Substitutions in a nanobody against a staphylococcal ABC transporter protein

The target is a putative ABC transporter ATP-binding protein from Staphylococcus, possibly a single domain of it. The binder is a nanobody, and numbering runs sequentially along each chain.

Target sequence: MNVAVNAKNVSLKLNNKYIVSNISFEIPKGSITLIKGDNGIGKSVTLKLIAQLIRPTKGKIQTNGRIAYAPDKFPNNLKIKVHTFLETIQNLNNNYDHNWKYYSKSFNLSSFEKDKLNQISKGTLQKINIIQALLSNGEILIFDEPFNGLDKKTESNFISLLKKLSKTKTIILTSHESNIVQSFATHELNLHNGKFKTINTNPKFKAITFLTSKNASISFPQVLAQKIHNQININNNSIKIYIDRNDTNIILNNLIKHNYKILEVKDE

Starting nanobody: QVQLVESGGGLVRTGGSLRLSCAASGSISFDAIIKWYRQAPGLQREWIATIRFGIYEYYASSVEGRFTGSRENEETVYLYLNNLEPEDTAVYYCEVRLGFGQPPYWGQGTQVTVSS

Modelled complex:
Amino acid sequence: MNVAVNAKNVSLKLNNKYIVSNISFEIPKGSITLIKGDNGIGKSVTLKLIAQLIRPTKGKIQTNGRIAYAPDKFPNNLKIKVHTFLETIQNLNNNYDHNWKYYSKSFNLSSFEKDKLNQISKGTLQKINIIQALLSNGEILIFDEPFNGLDKKTESNFISLLKKLSKTKTIILTSHESNIVQSFATHELNLHNGKFKTINTNPKFKAITFLTSKNASISFPQVLAQKIHNQININNNSIKIYIDRNDTNIILNNLIKHNYKILEVKDE
Amino acid sequence: QVQLVESGGGLVRTGGSLRLSCAASGSISFDAIIKWYRQAPGLQREWIATIRFGIYEYYASSVEGRFTGSRENEETVYLYLNNLEPEDTAVYYCEVRLGFGQPPYWGQGTQVTVSS
């Protein structure tokens, strides 16, 4: 019930060499797990084992739920239009959260929908790779190096989507730039030592920047003032405050009620 | 309901080749996941290949480089067995899932026998 993946003493031998040796772990449902390690240590192999696309030489691995999988490299030789490819996958899975058009818009693919997969860039193919996994109606979403080739806007949108999806789905991924993923992952499997651990997400504040009257002091009711962790005067007429994310709406409502002009709201 | 029939097995000498087929009674979409297994007498069923045509293909180390999946049409997929050895003697089965989250269909198997 609470376990999405259970691996017990799993080893995989390829070409007379053990790529993965005697690893054990349990991945909780609703987690975001980073598979960590240097290139060639078996990250992709571990994902394929979890996705049940290959079998271990020794040990047992059980994955509890429908699986969606995005491989590291998506082929560029398919002569199928983007919309036909995505529609076909969607139509095989009648119970999906959003249709392919929603994801196409979210990932800025609308202008490529009539192009064939063999006529688009590697970065655009990576977006399609991610979307095909999202359309597979998986409970366990597995992404092998999904950030490679993504522009920064698409990367940010995808991270936001992963956080939302983790409320009801289990997410397992690899990344060469593990520090980005560590900022939002809940768990980590380190393939160098075989250790699985919970990662404490660094505290994440909401930063709100707003205009004030020149040299005016800001006043909050005592209950709301307690929620401000730090305050910075940017210049004589603008202020930046740091609050818990959960307090964003109540603080914004207070600022708007007192006719402050909100300049920026972002995670920091 | 999809029915699967494996065929193409037979007797071949060491170093020989065979082409196995897995024929479906209905259409197998390009997004289907094809798995091949084999079972030698007295042994457990061994996974040998997982194929999602045009997207990815994975092979067990015991057969990698010798076995290759292929597709002729929407009803039939093939497994080419090259450089066969006596240790490849087994009943070969295909498993088809019409999509990644769909239930599997199995065939009855086809016998491959490799003589010295």

Every structure and outcome here is a computed prediction, with no laboratory measurement behind it.

The site on the target includes a loop from Gln52 to Arg55, a strand carrying Ile67 and Tyr69, a loop from Pro71 to Leu78, and helices bearing Phe85, Ile89, Leu92, Gln132 and Ser136. The nanobody sets CDR1 against the helices and CDR2 across the loops, while CDR3 reaches the strand and the target's Leu92. Each variant is built from and compared with the reference, the best design so far, which at first is the starting nanobody.

The first variant combines G54K, Y56N and Y58D in CDR2 and is predicted to bind far worse. In the reference, binder Tyr56 lies against target Leu53, Tyr69 and Pro71, and binder Tyr58 against target Lys48, Leu53 and Ile54, while the glycine only grazes the surface. The variant cannot be placed reliably. Trading aromatic rings for small polar groups is a plausible cause, though the new lysine may contribute.

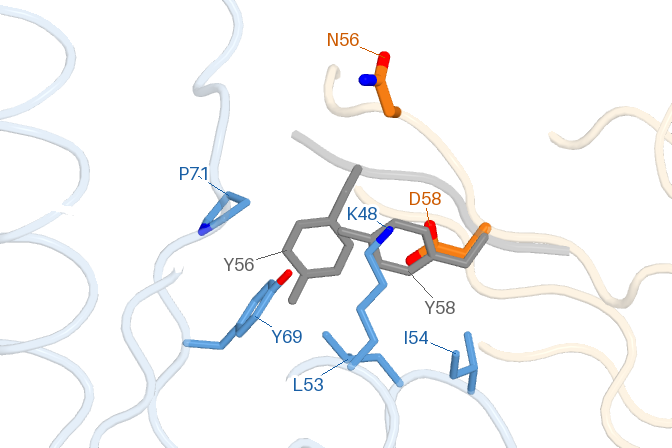
Y58D and Y56N laid onto the reference pose near target Lys48, Leu53 and Tyr69, with old side chains gray, new ones orange and target residues blue. Dashes in these pictures mark polar contacts in a single prediction; the text counts only contacts that most of the models share.

R52K, in CDR2, ranks worse. The arginine hydrogen-bonds to target Gln132, which the lysine hardly reaches, and the bond from binder Gln102 to the backbone of target Leu92 also disappears. Since the charge is unchanged, reach and bonding geometry probably make the difference.

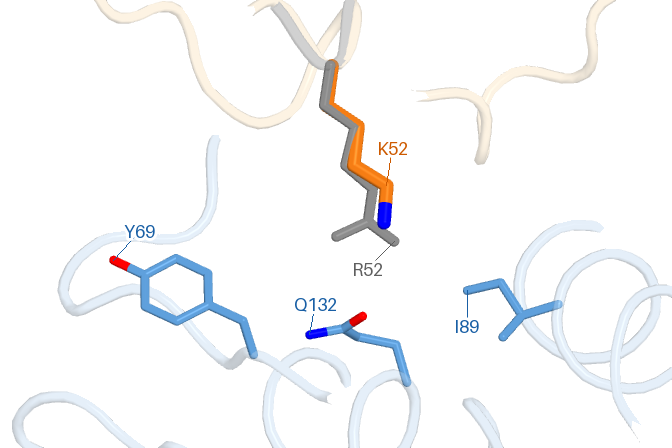
R52K near target Tyr69, Ile89 and Gln132.

D31Y, in CDR1, brings a predicted gain. Like the aspartate, the tyrosine rests on target Ile89, but it also lies against target Gln132 and hydrogen-bonds to it, while binder Arg52 gives up its own bond there. A ring tipped with a hydroxyl seems to suit this partly nonpolar, partly polar patch better than a short charged group. This variant becomes the reference.

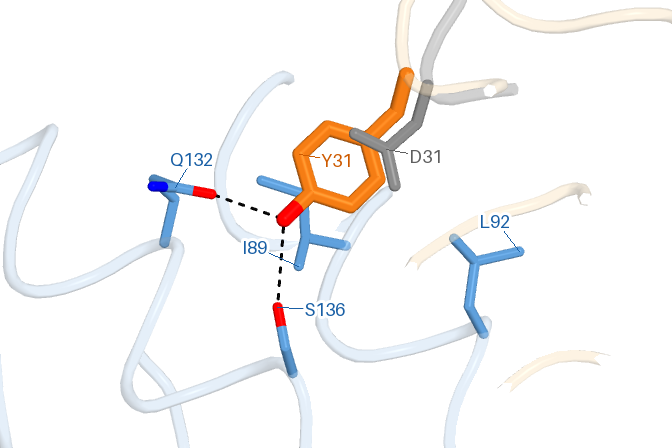
D31Y beside target Ile89, Leu92, Gln132 and Ser136.

With K35N, T50Y and F100Y, one in each CDR, predicted affinity falls sharply. Binder position 35 moves its backbone hydrogen bond from target Gln52 to Leu53. Binder Tyr50 meets target Lys48, Leu53 and Ile54 but lacks the threonine's backbone bond, and binder Tyr100 trades target Ile67 for Pro71. The pose shifts, taking binder Tyr56 and Tyr58 off target Leu53. Added bulk may displace the nanobody, but no single substitution can be blamed.

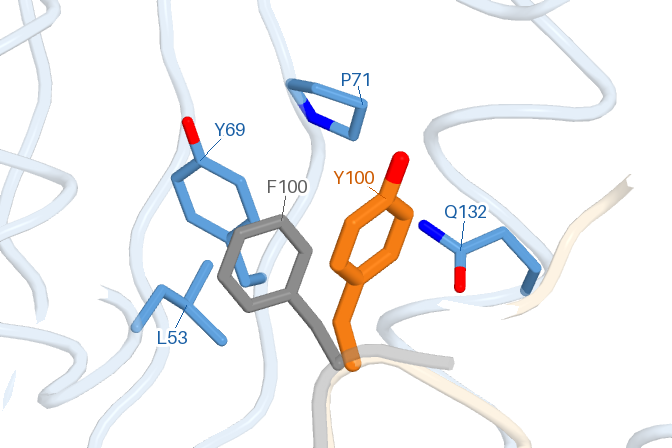
F100Y near target Leu53, Tyr69 and Pro71, with the old binder laid onto the new pose.

T50P and I55T in CDR2, with F100H in CDR3, give a large predicted loss. In the reference, binder Thr50 bonds to the backbone of target Leu53, binder Ile55 touches target Phe74 and Pro75, and binder Phe100 covers target Leu53, Ile67 and Tyr69. No dependable pose emerges for the variant. Proline has no hydroxyl and the other replacements are more polar, so bonding and packing may suffer together.

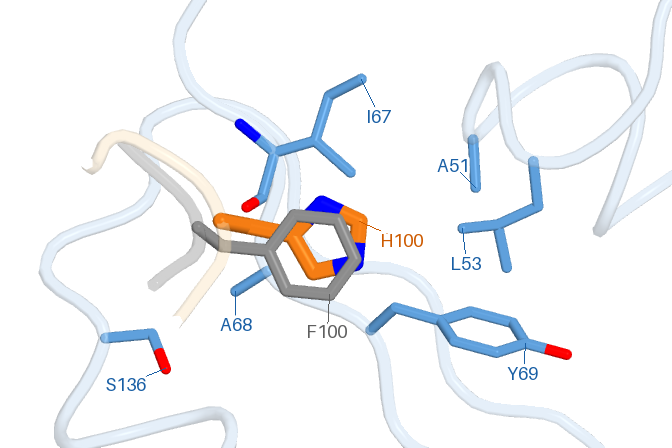
F100H near target Leu53, Ile67 and Tyr69.

L98S, in CDR3, leaves predicted affinity about the same and is not kept. Leucine and serine alike only brush target Leu92, which suggests that this side chain does little at the interface.

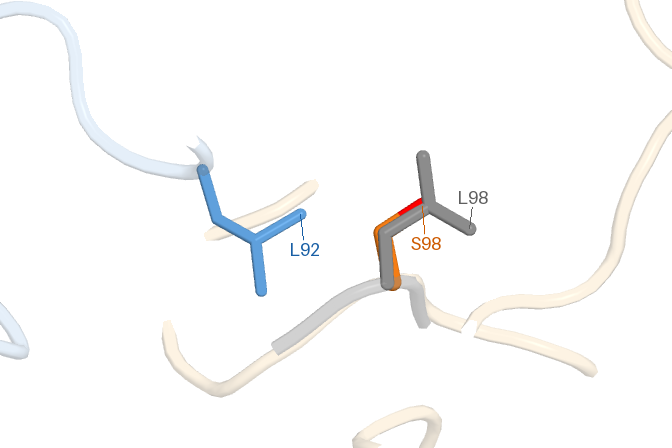
L98S beside target Leu92.

Y31D, R52I and Q102A, spread over the three CDRs, rank far worse. The variant has no trustworthy placement. It removes the tyrosine that engages target Ile89 and Gln132, the glutamine that bonds to the backbone of target Leu92, and an arginine with no lasting contact. Undoing the earlier gain probably accounts for part of the loss.

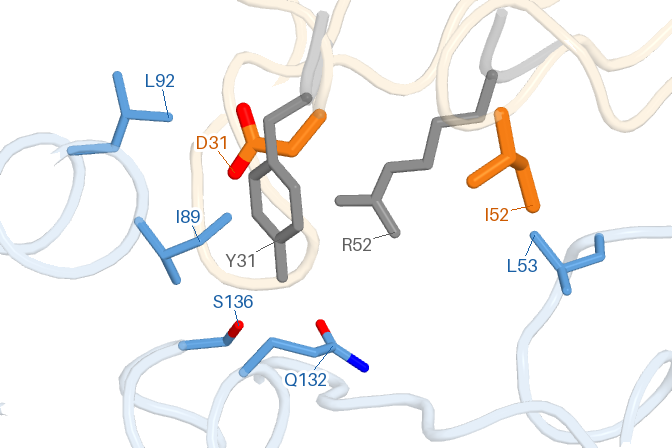
Y31D and R52I near target Leu53, Ile89 and Gln132.

Y31M ranks about level with the reference, so the tyrosine stays. Methionine gives up the hydrogen bond to target Gln132 but lies against target Phe85 and Ile89. Nonpolar packing on the helix apparently makes up for the bond.

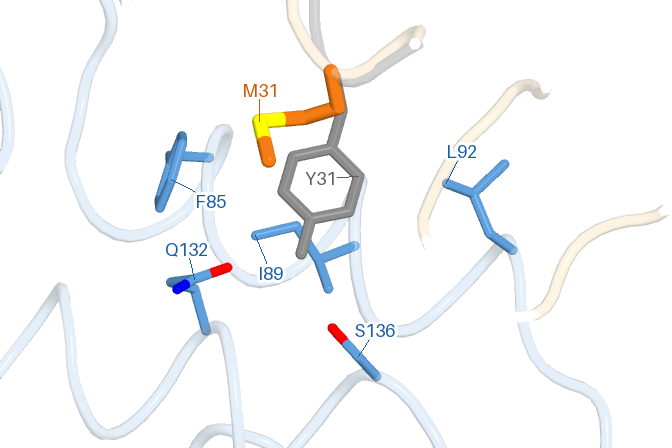
Y31M near target Phe85, Ile89 and Gln132.

G54A, in CDR2, makes no appreciable difference to the prediction and is set aside. Either residue only skims target Pro75, Asn77 and Leu78, so there seems to be room for a methyl group but no reward for it.

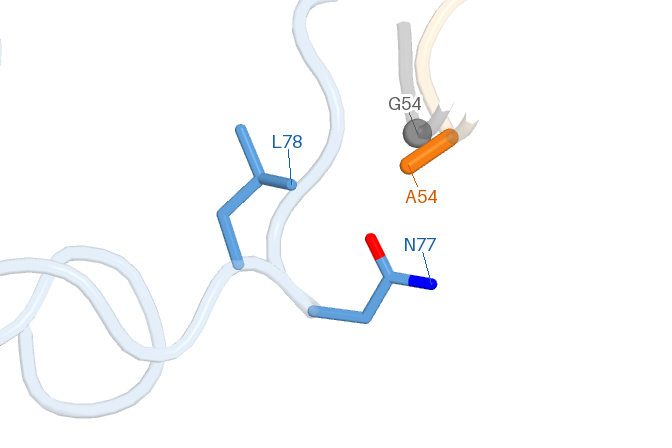
G54A beside target Asn77 and Leu78.

Y58W, also in CDR2, is predicted to bind far worse. Tryptophan meets target Lys48, Leu53 and Ile54 just as tyrosine does, so the contacts do not explain the result. One aromatic residue cannot be assumed to stand in for another.

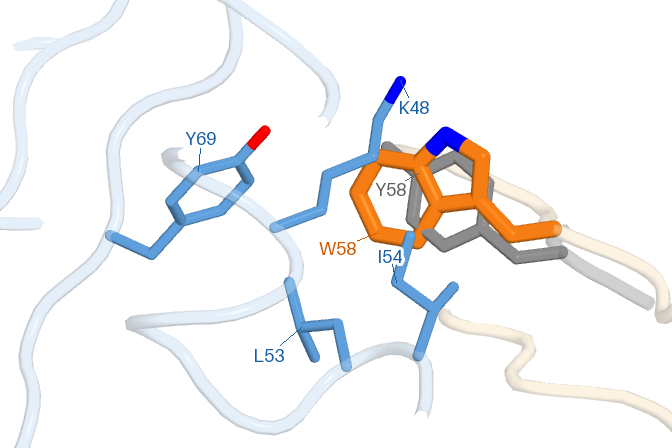
Y58W near target Lys48, Leu53 and Ile54.

With R52Y and G54A in CDR2 and Q102R in CDR3, predicted affinity rises. Binder Tyr52 settles on target Leu53 and Tyr69, where the arginine had no stable partner. Binder Arg102 keeps the backbone bond to target Leu92 and also leans on that residue, while the alanine makes no consistent contact. Elsewhere, binder Phe30 reaches target Leu78 and binder Phe53 reaches target Pro71 and Phe74, although binder Tyr56 leaves target Leu53. Broader nonpolar packing is a likely reason. G54A was neutral alone, and the other substitutions cannot be separated. All three pass into the new reference.

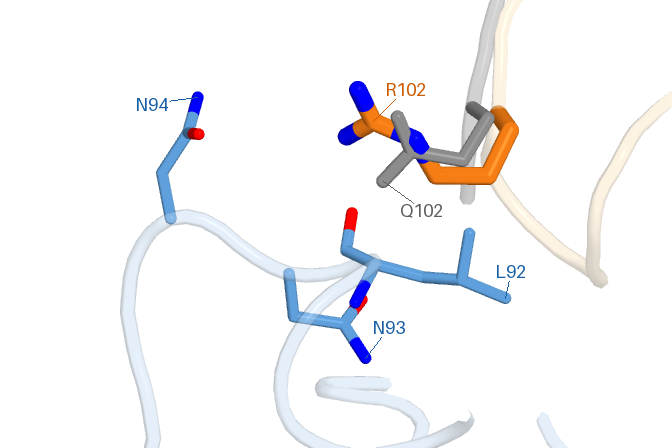
Q102R near target Leu92, Asn93 and Asn94.

F30M and Y31I in CDR1, together with L98S, rank about the same and are not adopted. Binder Met30 keeps target Phe85 and exchanges Leu78 for Ile80. Binder Ile31 still covers target Phe85, Ile89 and Leu92, without the bonds that the tyrosine now makes to target Gln132 and Ser136. The serine stays at the fringe. Again, hydrophobic contact with the helix appears to be enough.

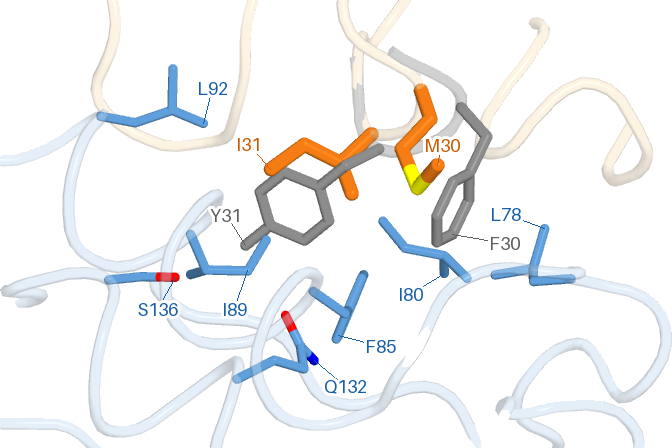
Y31I and F30M near target Ile80, Phe85, Ile89 and Leu92.

F30M and L98S, this time with A32G in CDR1, produce a large predicted loss. Binder Met30 now has no regular partner, whereas the phenylalanine lay on target Leu78 and Phe85. Binder Tyr31 loses its bonds to target Gln132 and Ser136, and binder positions 32 and 98 remain off or at the edge of the interface. Since Met30 was tolerated in the previous variant, its effect seems to depend on its neighbours.

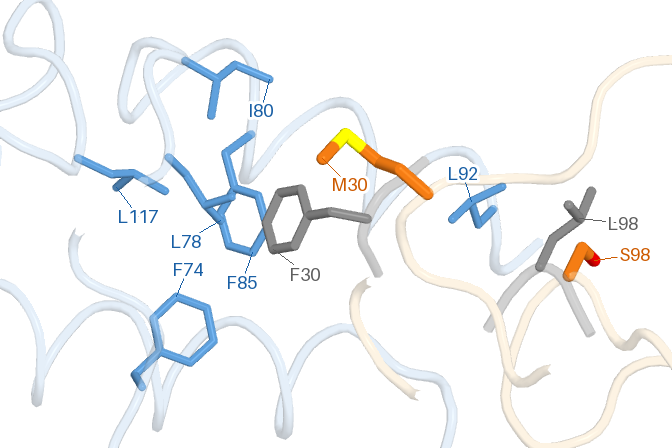
F30M and L98S near target Leu78, Phe85 and Leu92.

A32G alone leaves the ranking essentially unchanged, and the reference stands. Neither residue is in sustained contact with the target. The preceding loss therefore probably arises from the combination, or from Met30 sitting next to Tyr31 in the binder.

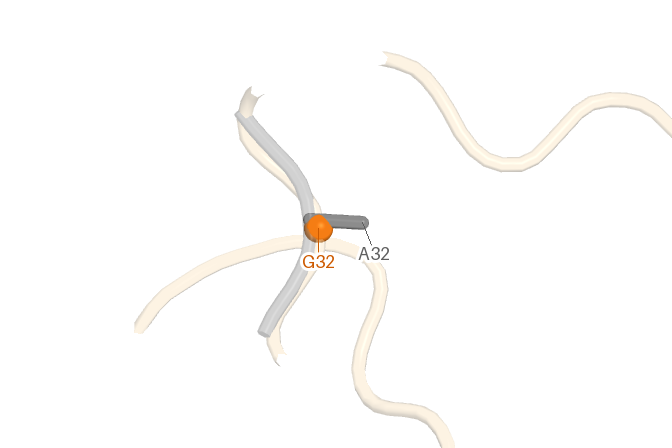
A32G, with no target residue close enough to draw.

Y56V, in CDR2, makes predicted affinity fall steeply. In the current reference the tyrosine hydrogen-bonds to the backbone of target Lys73 and rests on target Pro75. Valine keeps neither contact, and binder Tyr31 also loses its bond to target Gln132. A short branched side chain presumably cannot span the gap to this loop.

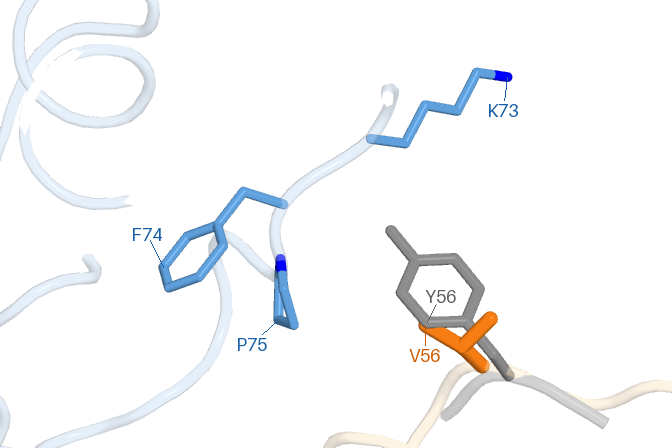
Y56V near target Lys73, Phe74 and Pro75.

F30I and Y31F in CDR1, with F53V in CDR2, are predicted to bind far worse. Binder Ile30 keeps target Leu78 but loses Phe85. Binder Phe31 still packs against the helices but has no hydroxyl for target Gln132 and Ser136. Binder Val53 retains target Pro75 while losing Pro71 and Phe74. Other variants gave up the tyrosine's bonds without penalty, so thinner packing at binder positions 30 and 53 may matter more, though neither change is isolated.

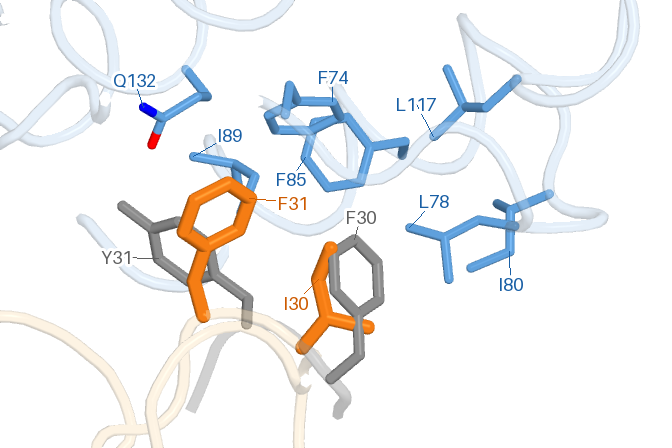
Y31F and F30I near target Leu78, Phe85, Ile89 and Gln132.

F53L, in CDR2, ranks better and becomes the reference. The leucine contacts target Pro71, Phe74 and Pro75 as the phenylalanine did, and binder Tyr31 gains packing against target Gln132. So small a change in contacts explains little, but leucine may fit this loop more comfortably while keeping the reach that valine lacked.

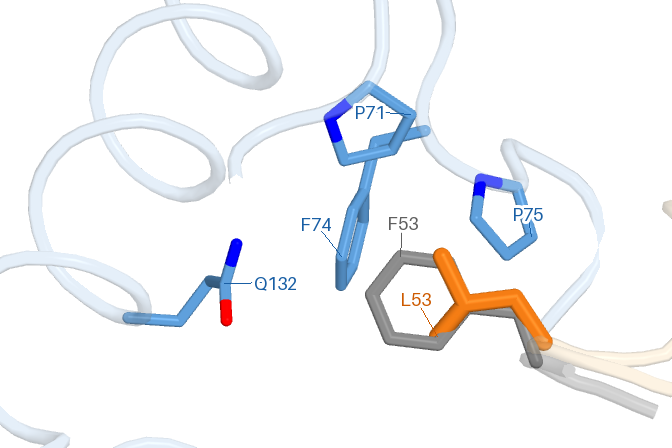
F53L near target Pro71, Phe74, Pro75 and Gln132.

This last reference is the best design overall. It carries D31Y, R52Y, F53L, G54A and Q102R, its interface is modelled with confidence, and it is predicted to bind far better than the starting nanobody.

Final nanobody: QVQLVESGGGLVRTGGSLRLSCAASGSISFYAIIKWYRQAPGLQREWIATIYLAIYEYYASSVEGRFTGSRENEETVYLYLNNLEPEDTAVYYCEVRLGFGRPPYWGQGTQVTVSS

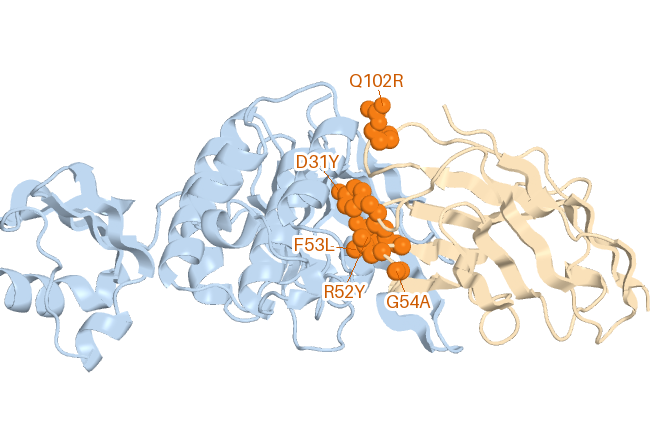
The final complex, with the target pale blue, the binder pale orange and side chains that differ from the start as orange spheres.

Against the target's helices, the predictions favor sizeable hydrophobic residues in CDR1: phenylalanine at binder position 30, and tyrosine over aspartate at 31. That tyrosine also bonds to target Gln132 and Ser136, although methionine does about as well, as does isoleucine in one combination. Along the target's Pro71 to Pro75 stretch, they favor leucine at binder position 53 and a long, hydrogen-bonding tyrosine at 56.

Around target Leu53 and Tyr69, the favored design places the binder's aromatic Tyr52, Tyr58 and Phe100, while binder Lys35, Thr50 and Arg102 supply hydrogen bonds to the target's backbone. Of these, only Tyr58 is tested alone. Binder positions 32, 54 and 98 each accept the single substitution tried. The predictions argue against valine at binder position 56, tryptophan at 58 and lysine at 52, and against making several packing residues in and around CDR2 smaller or more polar at once.